A tyrosine on a helix was the only aromatic residue at the binding site of the target, a bacterial DUF433 domain-containing protein. The binder was a 122-residue nanobody. All structures and binding effects described here were computed, and none was measured.

Target sequence: MATQLQYRFLESRPGSNYRQLWIKGRHMRAEVLYRLSAGPEPRTPEEIAEDYDLPVDAVVEAIDYASRNQELLNAERSREETRMRRLGLDRPPYVPASDMPAE

Starting nanobody sequence: EVQLQASGGGLVQAGGSLRLSCAASGSPGLLPITAWYRQSPGKERELVAKSLLENTKYADSVKGRFTISNDAAKNTVDLQMNSLKPEDTAVYYCNAFLYIFSSPGIRKANVWGQGTQVTVSS

The two are predicted to dock like this:
């Protein structure tokens, strides 16, 4: 019985702001694929693979990795949300007040 | 081959608690969908609790009393049952949809555990 999984399609990127793994050859963190599968409209690994032109096994690996590393992913998501707020990037583009929809 | 082993059943008094555990054996990989079902005498098997990764759903009759949880490191799915009632008496079955990491690729399976009896006395 294997006590640790080795991933074929995931890699670390030490130069990035993230310690989580990424899909090899793509600008795509494992967390992104996890959210597509775990969100309010969940998508299967096969659907995700088709939409993003990825091997199905890569998608499954990303979801498995994310499932086992939720503490890290939650911490990194929280840090990114804080950074986005400080930079004002979490708000929609400016809309003149006369055209703003009701909240 | 992956097998599911359910445990934790038994006899408990009304108002008590039990924790069922379902452990995947062999070389399991990802278990994105897990569930607990139960079957009472004279009734059809019914869904009790289901987990799709972070998303959980419960039968109305157990909401607020039962909690499904999983532990990816241990490859287990647990059902914590609190405030048990005699009507919760049933055989409980765990079920999982799996992605199994095997050479040369990843294989899918839908697996059932054997039942574990839960009996709640007045």
């Amino acid at each position: 019985m294997a006590t640790q999984l080795q991933y074929r399609f995931l890699e670390s990127r030490p130069g990035s702001n993230y310690r989580q793994l990424w899909i090899k050859g793509r600008h795509m963190r494992a967390e992104v694929l996890y959210r597509l599968s775990a969100g309010p409209e969940p998508r299967t690994p096969e659907e995700i693979a088709e939409d993003y032109d990825l091997p199905v096994d890569a998608v499954v690996e990303a979801i498995d990795y994310a499932s086992r590393n939720q503490e890290l992913l939650n911490a990194e998501r929280s840090r990114e949300e804080t950074r986005m707020r400080r930079l004002g990037l979490d708000r929609p583009p400016y809309v003149p007040a006369s055209d703003m929809p009701a909240e | 081959e992956v097998q599911l082993q359910a445990s934790g059943g038994g006899l408990v008094q009304a108002g008590g608690s039990l924790r069922l555990s379902c452990a995947a054996s062999g070389s399991p990989g990802l278990l994105p969908i897990t569930a607990w079902y139960r079957q009472s005498p004279g009734k059809e098997r019914e869904l009790v609790a289901k987990s799709l990764l972070e998303n959980t759903k419960y039968a109305d009759s157990v909401k607020g009393r039962f909690t499904i949880s999983n532990d990816a490191a241990k490859n287990t799915v647990d059902l914590q049952m609190n405030s048990l009632k005699p009507e919760d008496t049933a055989v409980y079955y765990c079920n999982a949809f799996l992605y199994i990491f095997s050479s040369p690729g990843i294989r899918k399976a839908n697996v059932w555990g054997q039942g574990t009896q839960v009996t709640v006395s007045s």

Residues were numbered sequentially along each chain, without an antibody numbering scheme. In the starting model, CDR2 lay against that tyrosine, target Y34, and the stretch following it. CDR1 and framework residue A72 met the target helix bearing I63, D64 and R68, while CDR3 reached target L5, P45, E46, D57 and V60. Every substitution was made in the nanobody, and each mutant was compared with the working design, initially the starting sequence.

## Mutant 1

F101D and I106L altered CDR3, where F101 packed against target L5, V60 and D64, and I106 against target D57 and V60. Predicted affinity was far lower, and the starting design was kept. No reliable binding mode emerged. A carboxylate replacing a ring beside target D64 may have been repelled, although I106L could also have contributed.

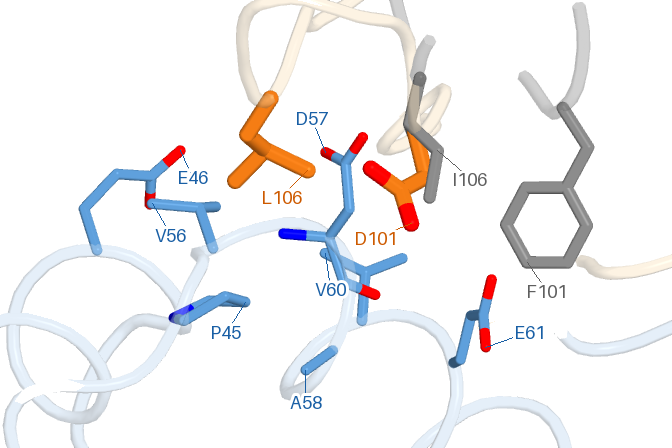
F101D and I106L overlaid on the earlier pose near target D57, V60 and E61, with old side chains gray, new ones orange and target residues blue. Dashes in these pictures mark polar contacts in a single prediction; the text counts only contacts that most of the models share.

## Mutant 2

G29V and L31P in CDR1 accompanied L52N in CDR2 and P104G in CDR3. The G29 backbone hydrogen-bonded to target R68, L31 had no persistent partner, L52 rested on target P42, and P104 grazed target R8. The mutant was predicted to perform far worse and was discarded. It could not be placed reliably. The glycine and proline exchanges may have reshaped the loops.

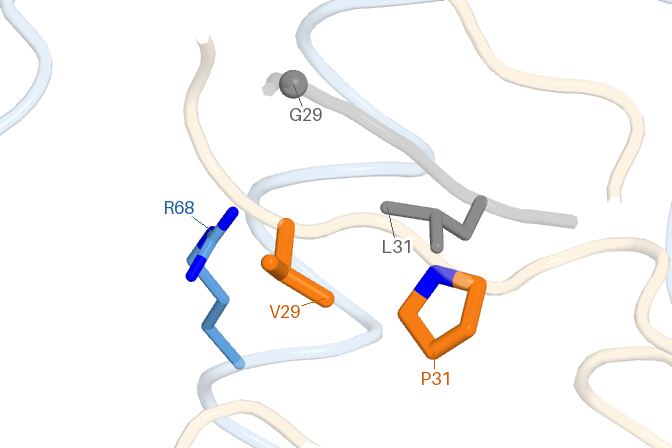
G29V and L31P overlaid on the earlier pose, with target R68.

## Mutant 3

F101Y added a hydroxyl to the ring lying on target L5, V60 and D64, and S102A changed a neighbor without lasting contacts. Recognition was predicted to improve, and this mutant became the working design. Y101 packed against target D64 and hydrogen-bonded to it, while nanobody Y99 gained packing on target E46. The hydroxyl plausibly suited the acidic partner, but its effect was not separated from that of S102A.

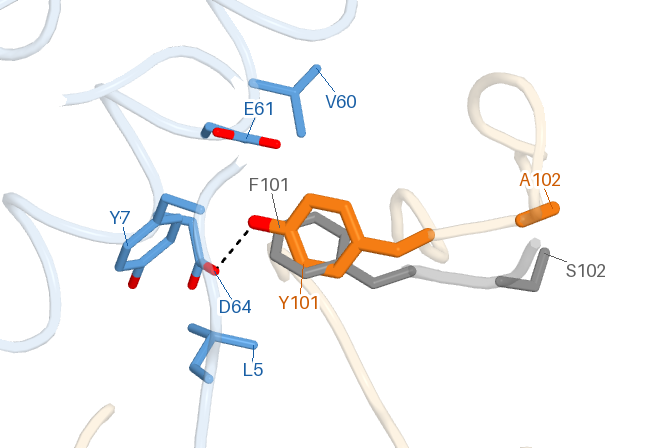
F101Y and S102A, with target L5, V60, E61 and D64.

## Mutant 4

P32Y replaced a CDR1 proline with no regular partner, and L52N replaced the leucine on target P42. The modelled complex appeared more stable, so both were carried forward. Y32 packed against target P45, whereas N52 only brushed target P42. Aromatic rings pack well on proline, so the new contact may have outweighed the diminished one.

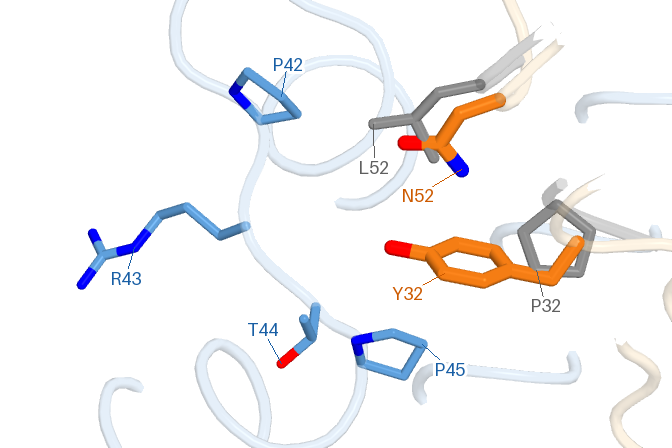
P32Y and L52N, with target P42, R43, T44 and P45.

## Mutant 5

G29V was paired with Y101F. G29 bonded through its backbone to target R68, and Y101 now lay against target V60, E61 and D64, hydrogen-bonding to the last. Computed affinity fell steeply, leaving mutant 4 as the working design. No dependable pose was found. Losing the hydroxyl was an incomplete explanation, since the starting design had formed a modelled complex with F101.

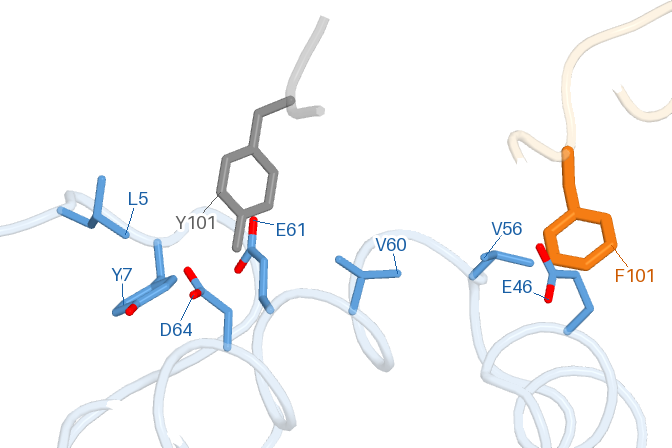
Y101F overlaid on the earlier pose, with target L5, V60, E61 and D64.

## Mutant 6

G29V, at the backbone contact with target R68, was combined with A102S, at a position lacking stable contacts. The mutant performed worse in prediction and was not retained. V29 kept the backbone bond, but packing was lost between nanobody L30 and target V60, nanobody Y99 and target E46, and nanobody Y101 and target E61. The substitutions may have acted indirectly, by nudging the loops.

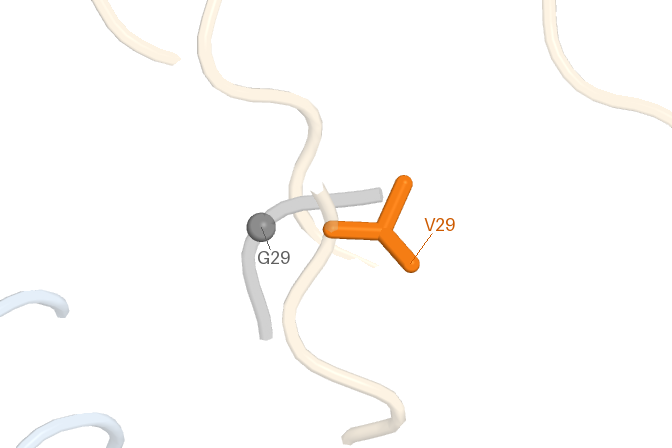
G29V, with no target residue near enough to be drawn.

## Mutant 7

L30P, N55R, Y99W and G105D spanned all three CDRs. L30 lay on target V60, I63 and D64, and N55 hydrogen-bonded to the target G39 backbone. Y99 contacted target P45, E46 and V60, with a hydrogen bond to E46, and G105 skimmed target R8 and D57. Recognition was expected to deteriorate severely, and the set was dropped. No credible pose remained, and with several contacts disturbed together, no single cause could be assigned.

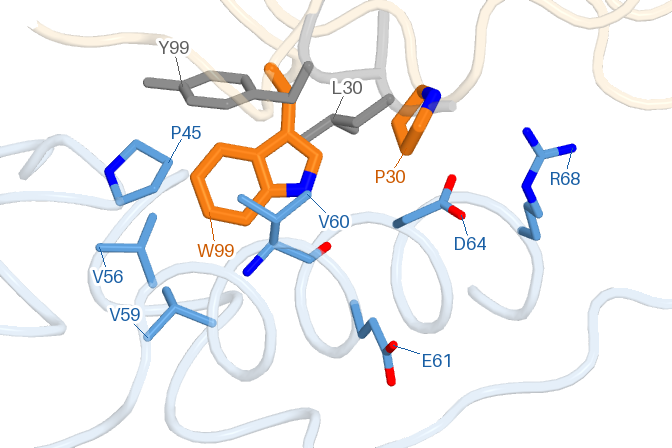
Y99W and L30P overlaid on the earlier pose, with target P45, V60, D64 and R68.

## Mutant 8

L30I moved the branch point of the side chain on target V60, I63 and D64, and N55L replaced the amide bonded to the target G39 backbone. The predicted complex appeared much less stable, and neither was kept. I30 no longer reached target I63, and L55 packed on target P42 but could not hydrogen-bond. Framework contacts from A72 and N75 to target R68 were lost too, as was nanobody Y101 packing on target E61. Hydrophobicity alone apparently did not suffice.

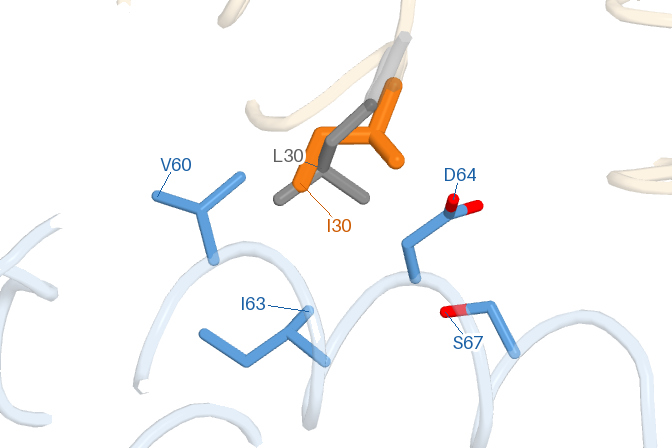
L30I, with target V60, I63, D64 and S67.

## Mutant 9

G29A, L30V and Y32F changed the CDR1 residues contacting target R68, the V60/I63/D64 patch and P45, respectively. G105N changed the glycine skimming target R8 and D57. Predicted affinity was lower, and the working design stood. F32 still packed on target P45 and N105 grazed target D57, but A29 lost the backbone bond and V30 retained only target D64. Valine was probably too short to cover the patch.

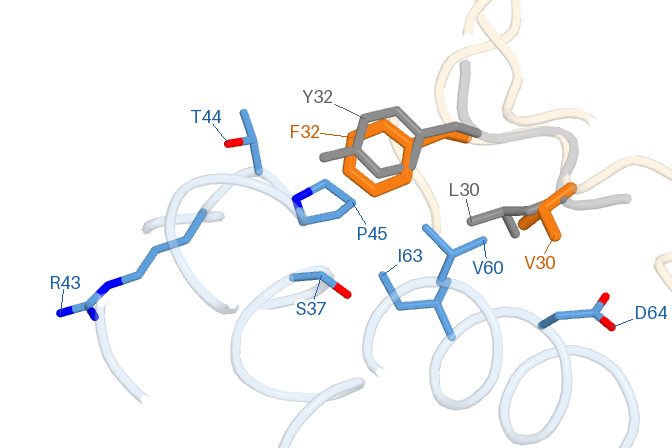
L30V and Y32F, with target P45, V60, I63 and D64.

## Mutant 10

L30I, Y32T, Y99L and I106F all changed packing residues. L30, Y99 and I106 converged on target V60, both tyrosines touched target P45, and Y99 also bonded to target E46. The mutant was predicted to perform much worse and was set aside. Its placement was unreliable, perhaps because both rings left target P45 while the side chains around target V60 changed shape.

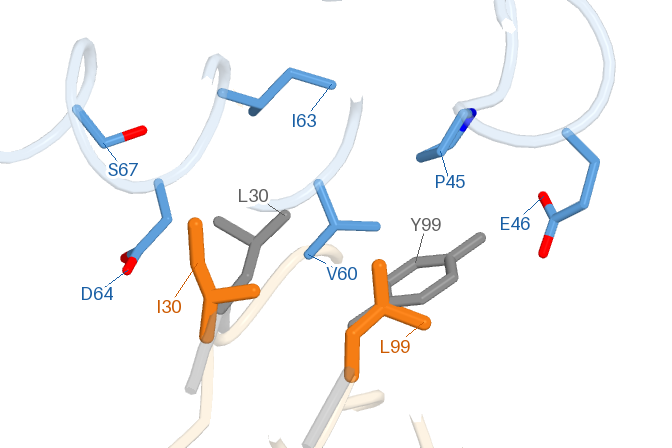
L30I and Y99L overlaid on the earlier pose, with target P45, E46, V60 and I63.

## Mutant 11

G29V, Y101F, A102S and P104G were introduced together. G29 held the backbone bond to target R68, and Y101 contacted target V60, E61 and D64. Neither A102 nor P104 had a steady partner. Predicted recognition improved, and this became the working design.

V29 kept the bond, F101 packed on target L5 and D64, and S102 and G104 made no lasting contacts. Nanobody L30 lost target V60, and nanobody Y99 lost target E46, so the contacts did not explain the gain. The first three substitutions had fared badly as pairs in mutants 5 and 6. Glycine at 104 may have let CDR3 accommodate them, but it was never tested alone and had also been present in mutant 2.

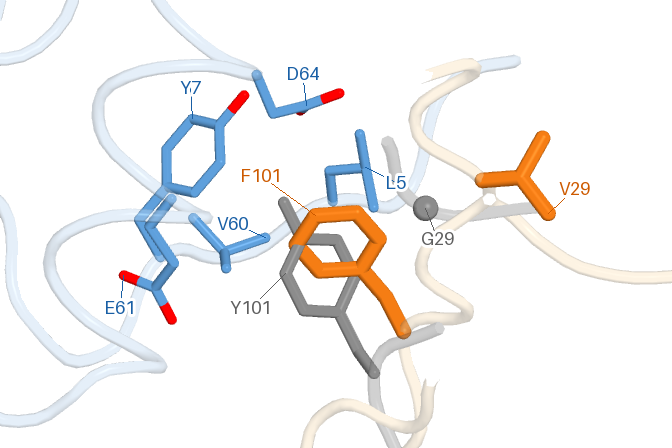
Y101F and G29V, with target L5, V60, E61 and D64.

## Mutant 12

G105T and I106P affected adjacent CDR3 residues, the first grazing target R8 and D57, the second packing on target D57 and V60. The modelled complex appeared far less stable, and mutant 11 was retained. T105 brushed target D57, and P106 kept that residue but lost target V60. New hydrogen bonds from nanobody Y32, Y99 and G104 to target R43, E46 and R8, respectively, did not compensate. Lost hydrophobic cover or a stiffer loop may have been responsible.

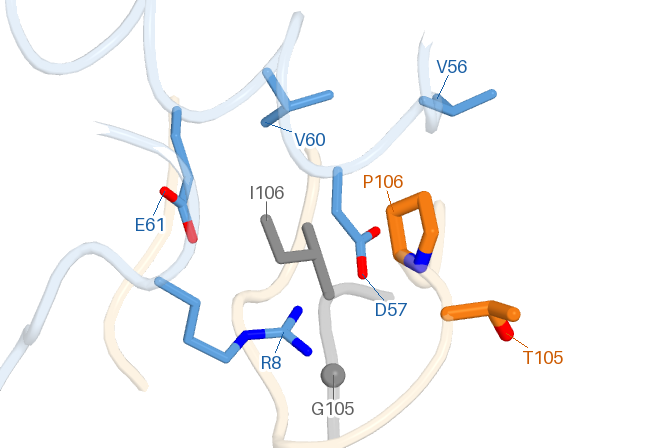
I106P and G105T, with target R8, D57 and V60.

## Mutant 13

L53W and N55H in CDR2 accompanied Y99T and I106R in CDR3. L53 nestled among target Y34, S37, A38 and I63, and N55 bonded to the backbone of target A38 and G39. Y99 packed on target P45 and V60, and I106 on target D57 and V60. Computed affinity was much lower, and none was adopted. No convincing pose resulted. Tryptophan may have crowded the leucine's niche while target V60 lost nonpolar partners.

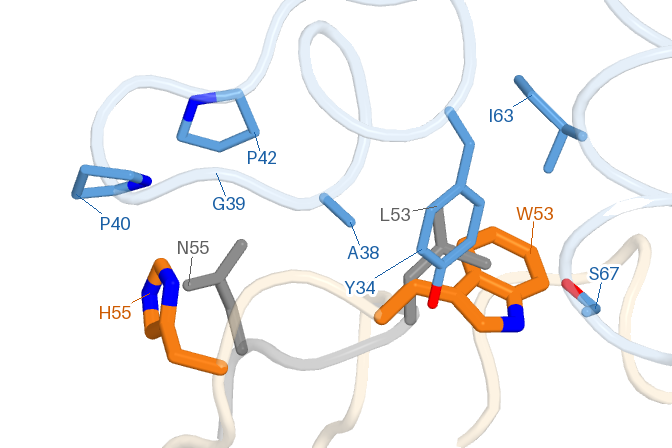
L53W and N55H overlaid on the earlier pose, with target Y34, A38, G39 and I63.

## Mutant 14

N52F enlarged a residue lightly touching target S37 and P42, and N55S shortened the one bonded to the target A38 and G39 backbone. Predicted performance was far worse, and the pair was rejected. The nanobody shifted, leaving neither new residue with a stable contact. Serine may have been too short to preserve the backbone bonds, although the added ring could also have displaced CDR2.

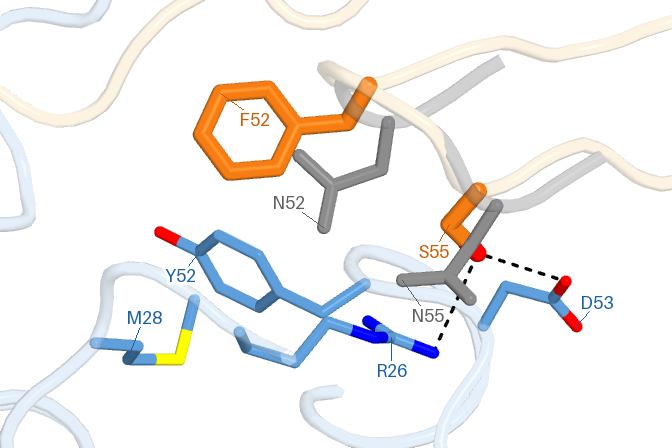
N55S and N52F, with the previous binder overlaid on the new pose near target R26, M28, Y52 and D53.

## Mutant 15

Y32R replaced the ring on target P45, and L53M the leucine among target Y34, S37, A38 and I63. Recognition was predicted to deteriorate, so the working design was unchanged. R32 left target P45 and hydrogen-bonded to target S37 and the R43 backbone. M53 kept only target Y34 and A38, and nanobody N55 lost its bond to target A38. The added polar contacts apparently did not repay the lost packing.

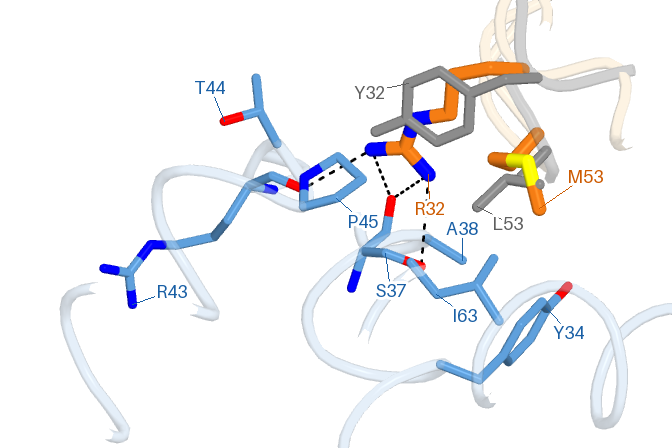
L53M and Y32R, with target Y34, S37, A38, R43 and P45.

## Mutant 16

N52G removed a side chain that brushed target S37 and P42, and N110D charged a CDR3 residue without persistent contacts. The complex appeared far less stable in prediction, and neither was kept. No trustworthy pose was obtained. Such sparse contacts did not account for this, though a looser CDR2 or added negative charge near a partly acidic site might have.

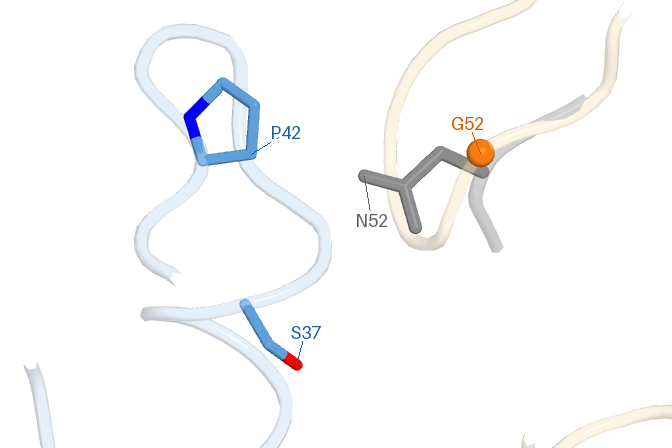
N52G overlaid on the earlier pose, with target S37 and P42.

## Mutant 17

Y32H, L53R, E54Q and N55Q were combined. Y32 rested on target P45, L53 filled the niche beside target Y34, and N55 bonded to the target A38 and G39 backbone. E54 packed on target Y34 and A38, hydrogen-bonded to Y34 and formed a salt bridge with target R35. Predicted affinity was far lower, and all were discarded. H32, R53 and Q55 made only glancing contacts, and nanobody A72 lost packing on target R68. Q54 kept the hydrogen bond but not the salt bridge. The losses were probably cumulative.

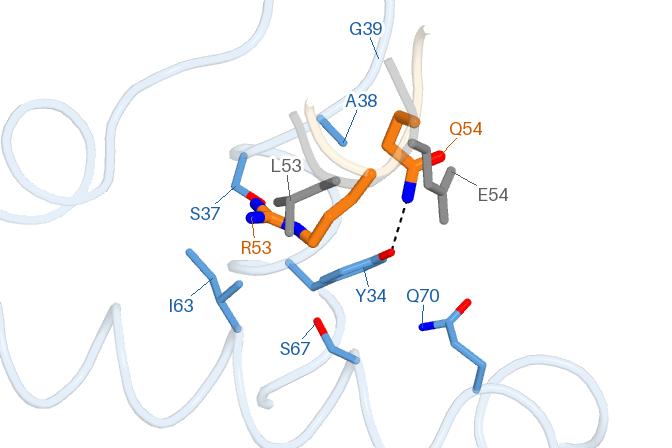
E54Q and L53R, with target Y34, S37, A38 and I63.

## Mutant 18

N52S and G105Y changed two peripheral residues, which grazed target S37 and P42, and target R8 and D57, respectively. The mutant was predicted to perform far worse and was not adopted. The pose moved, with S52 lacking a stable partner and Y105 just reaching target R8. Either substitution may have disturbed a loop's shape, but the contacts did not settle the cause.

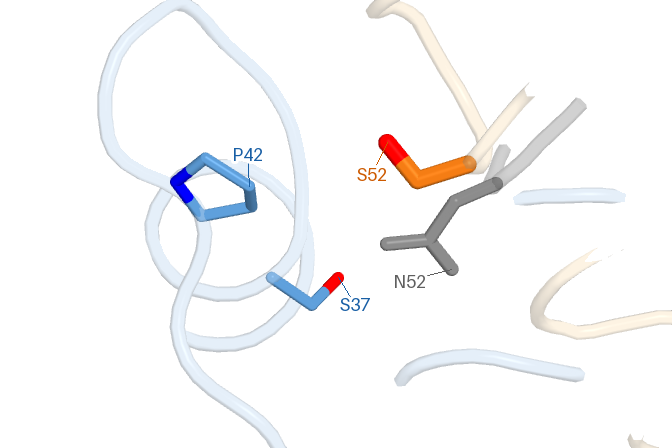
N52S, with target S37 and P42.

## Final design and target preferences

Mutant 11 was the best design overall, with a confidently modelled interface and predicted binding far better than at the start. It carried G29V, P32Y, L52N and P104G, positions 101 and 102 having reverted.

Final nanobody sequence: EVQLQASGGGLVQAGGSLRLSCAASGSPVLLYITAWYRQSPGKERELVAKSNLENTKYADSVKGRFTISNDAAKNTVDLQMNSLKPEDTAVYYCNAFLYIFSSGGIRKANVWGQGTQVTVSS

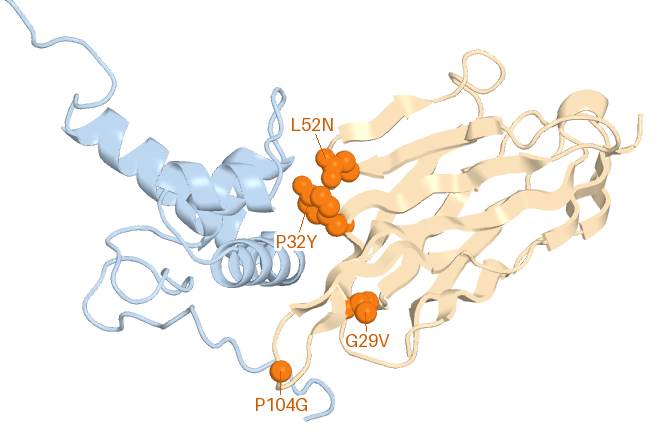
The final complex, with the target pale blue, the nanobody pale orange and side chains differing from the start as orange spheres.

The predictions favored closely fitted nonpolar side chains on the target helices: nanobody L30 on target I63 and D64, L53 among target Y34, S37, A38 and I63, and I106 on target D57 and V60. They favored aromatic rings at nanobody positions 32 and 99, against target P45, and phenylalanine or tyrosine at 101, against target D64, depending on the other substitutions.

Around this packing, the favored polar contacts were nanobody E54 with target Y34 and R35, N55 with the target A38 and G39 backbone, and K108 with target E46. Target R68 was held by the backbones of nanobody V29 and A72 and by framework N75.

Predicted binding declined in every mutant that replaced nanobody L30, L53, N55, Y99 or I106, added an acidic residue to CDR3, enlarged G105 or exchanged N52. Because substitutions always came in groups, these cautions applied most firmly to the combinations tested. Overall, the models favored preserving well-fitted packing over trading it for extra hydrogen bonds.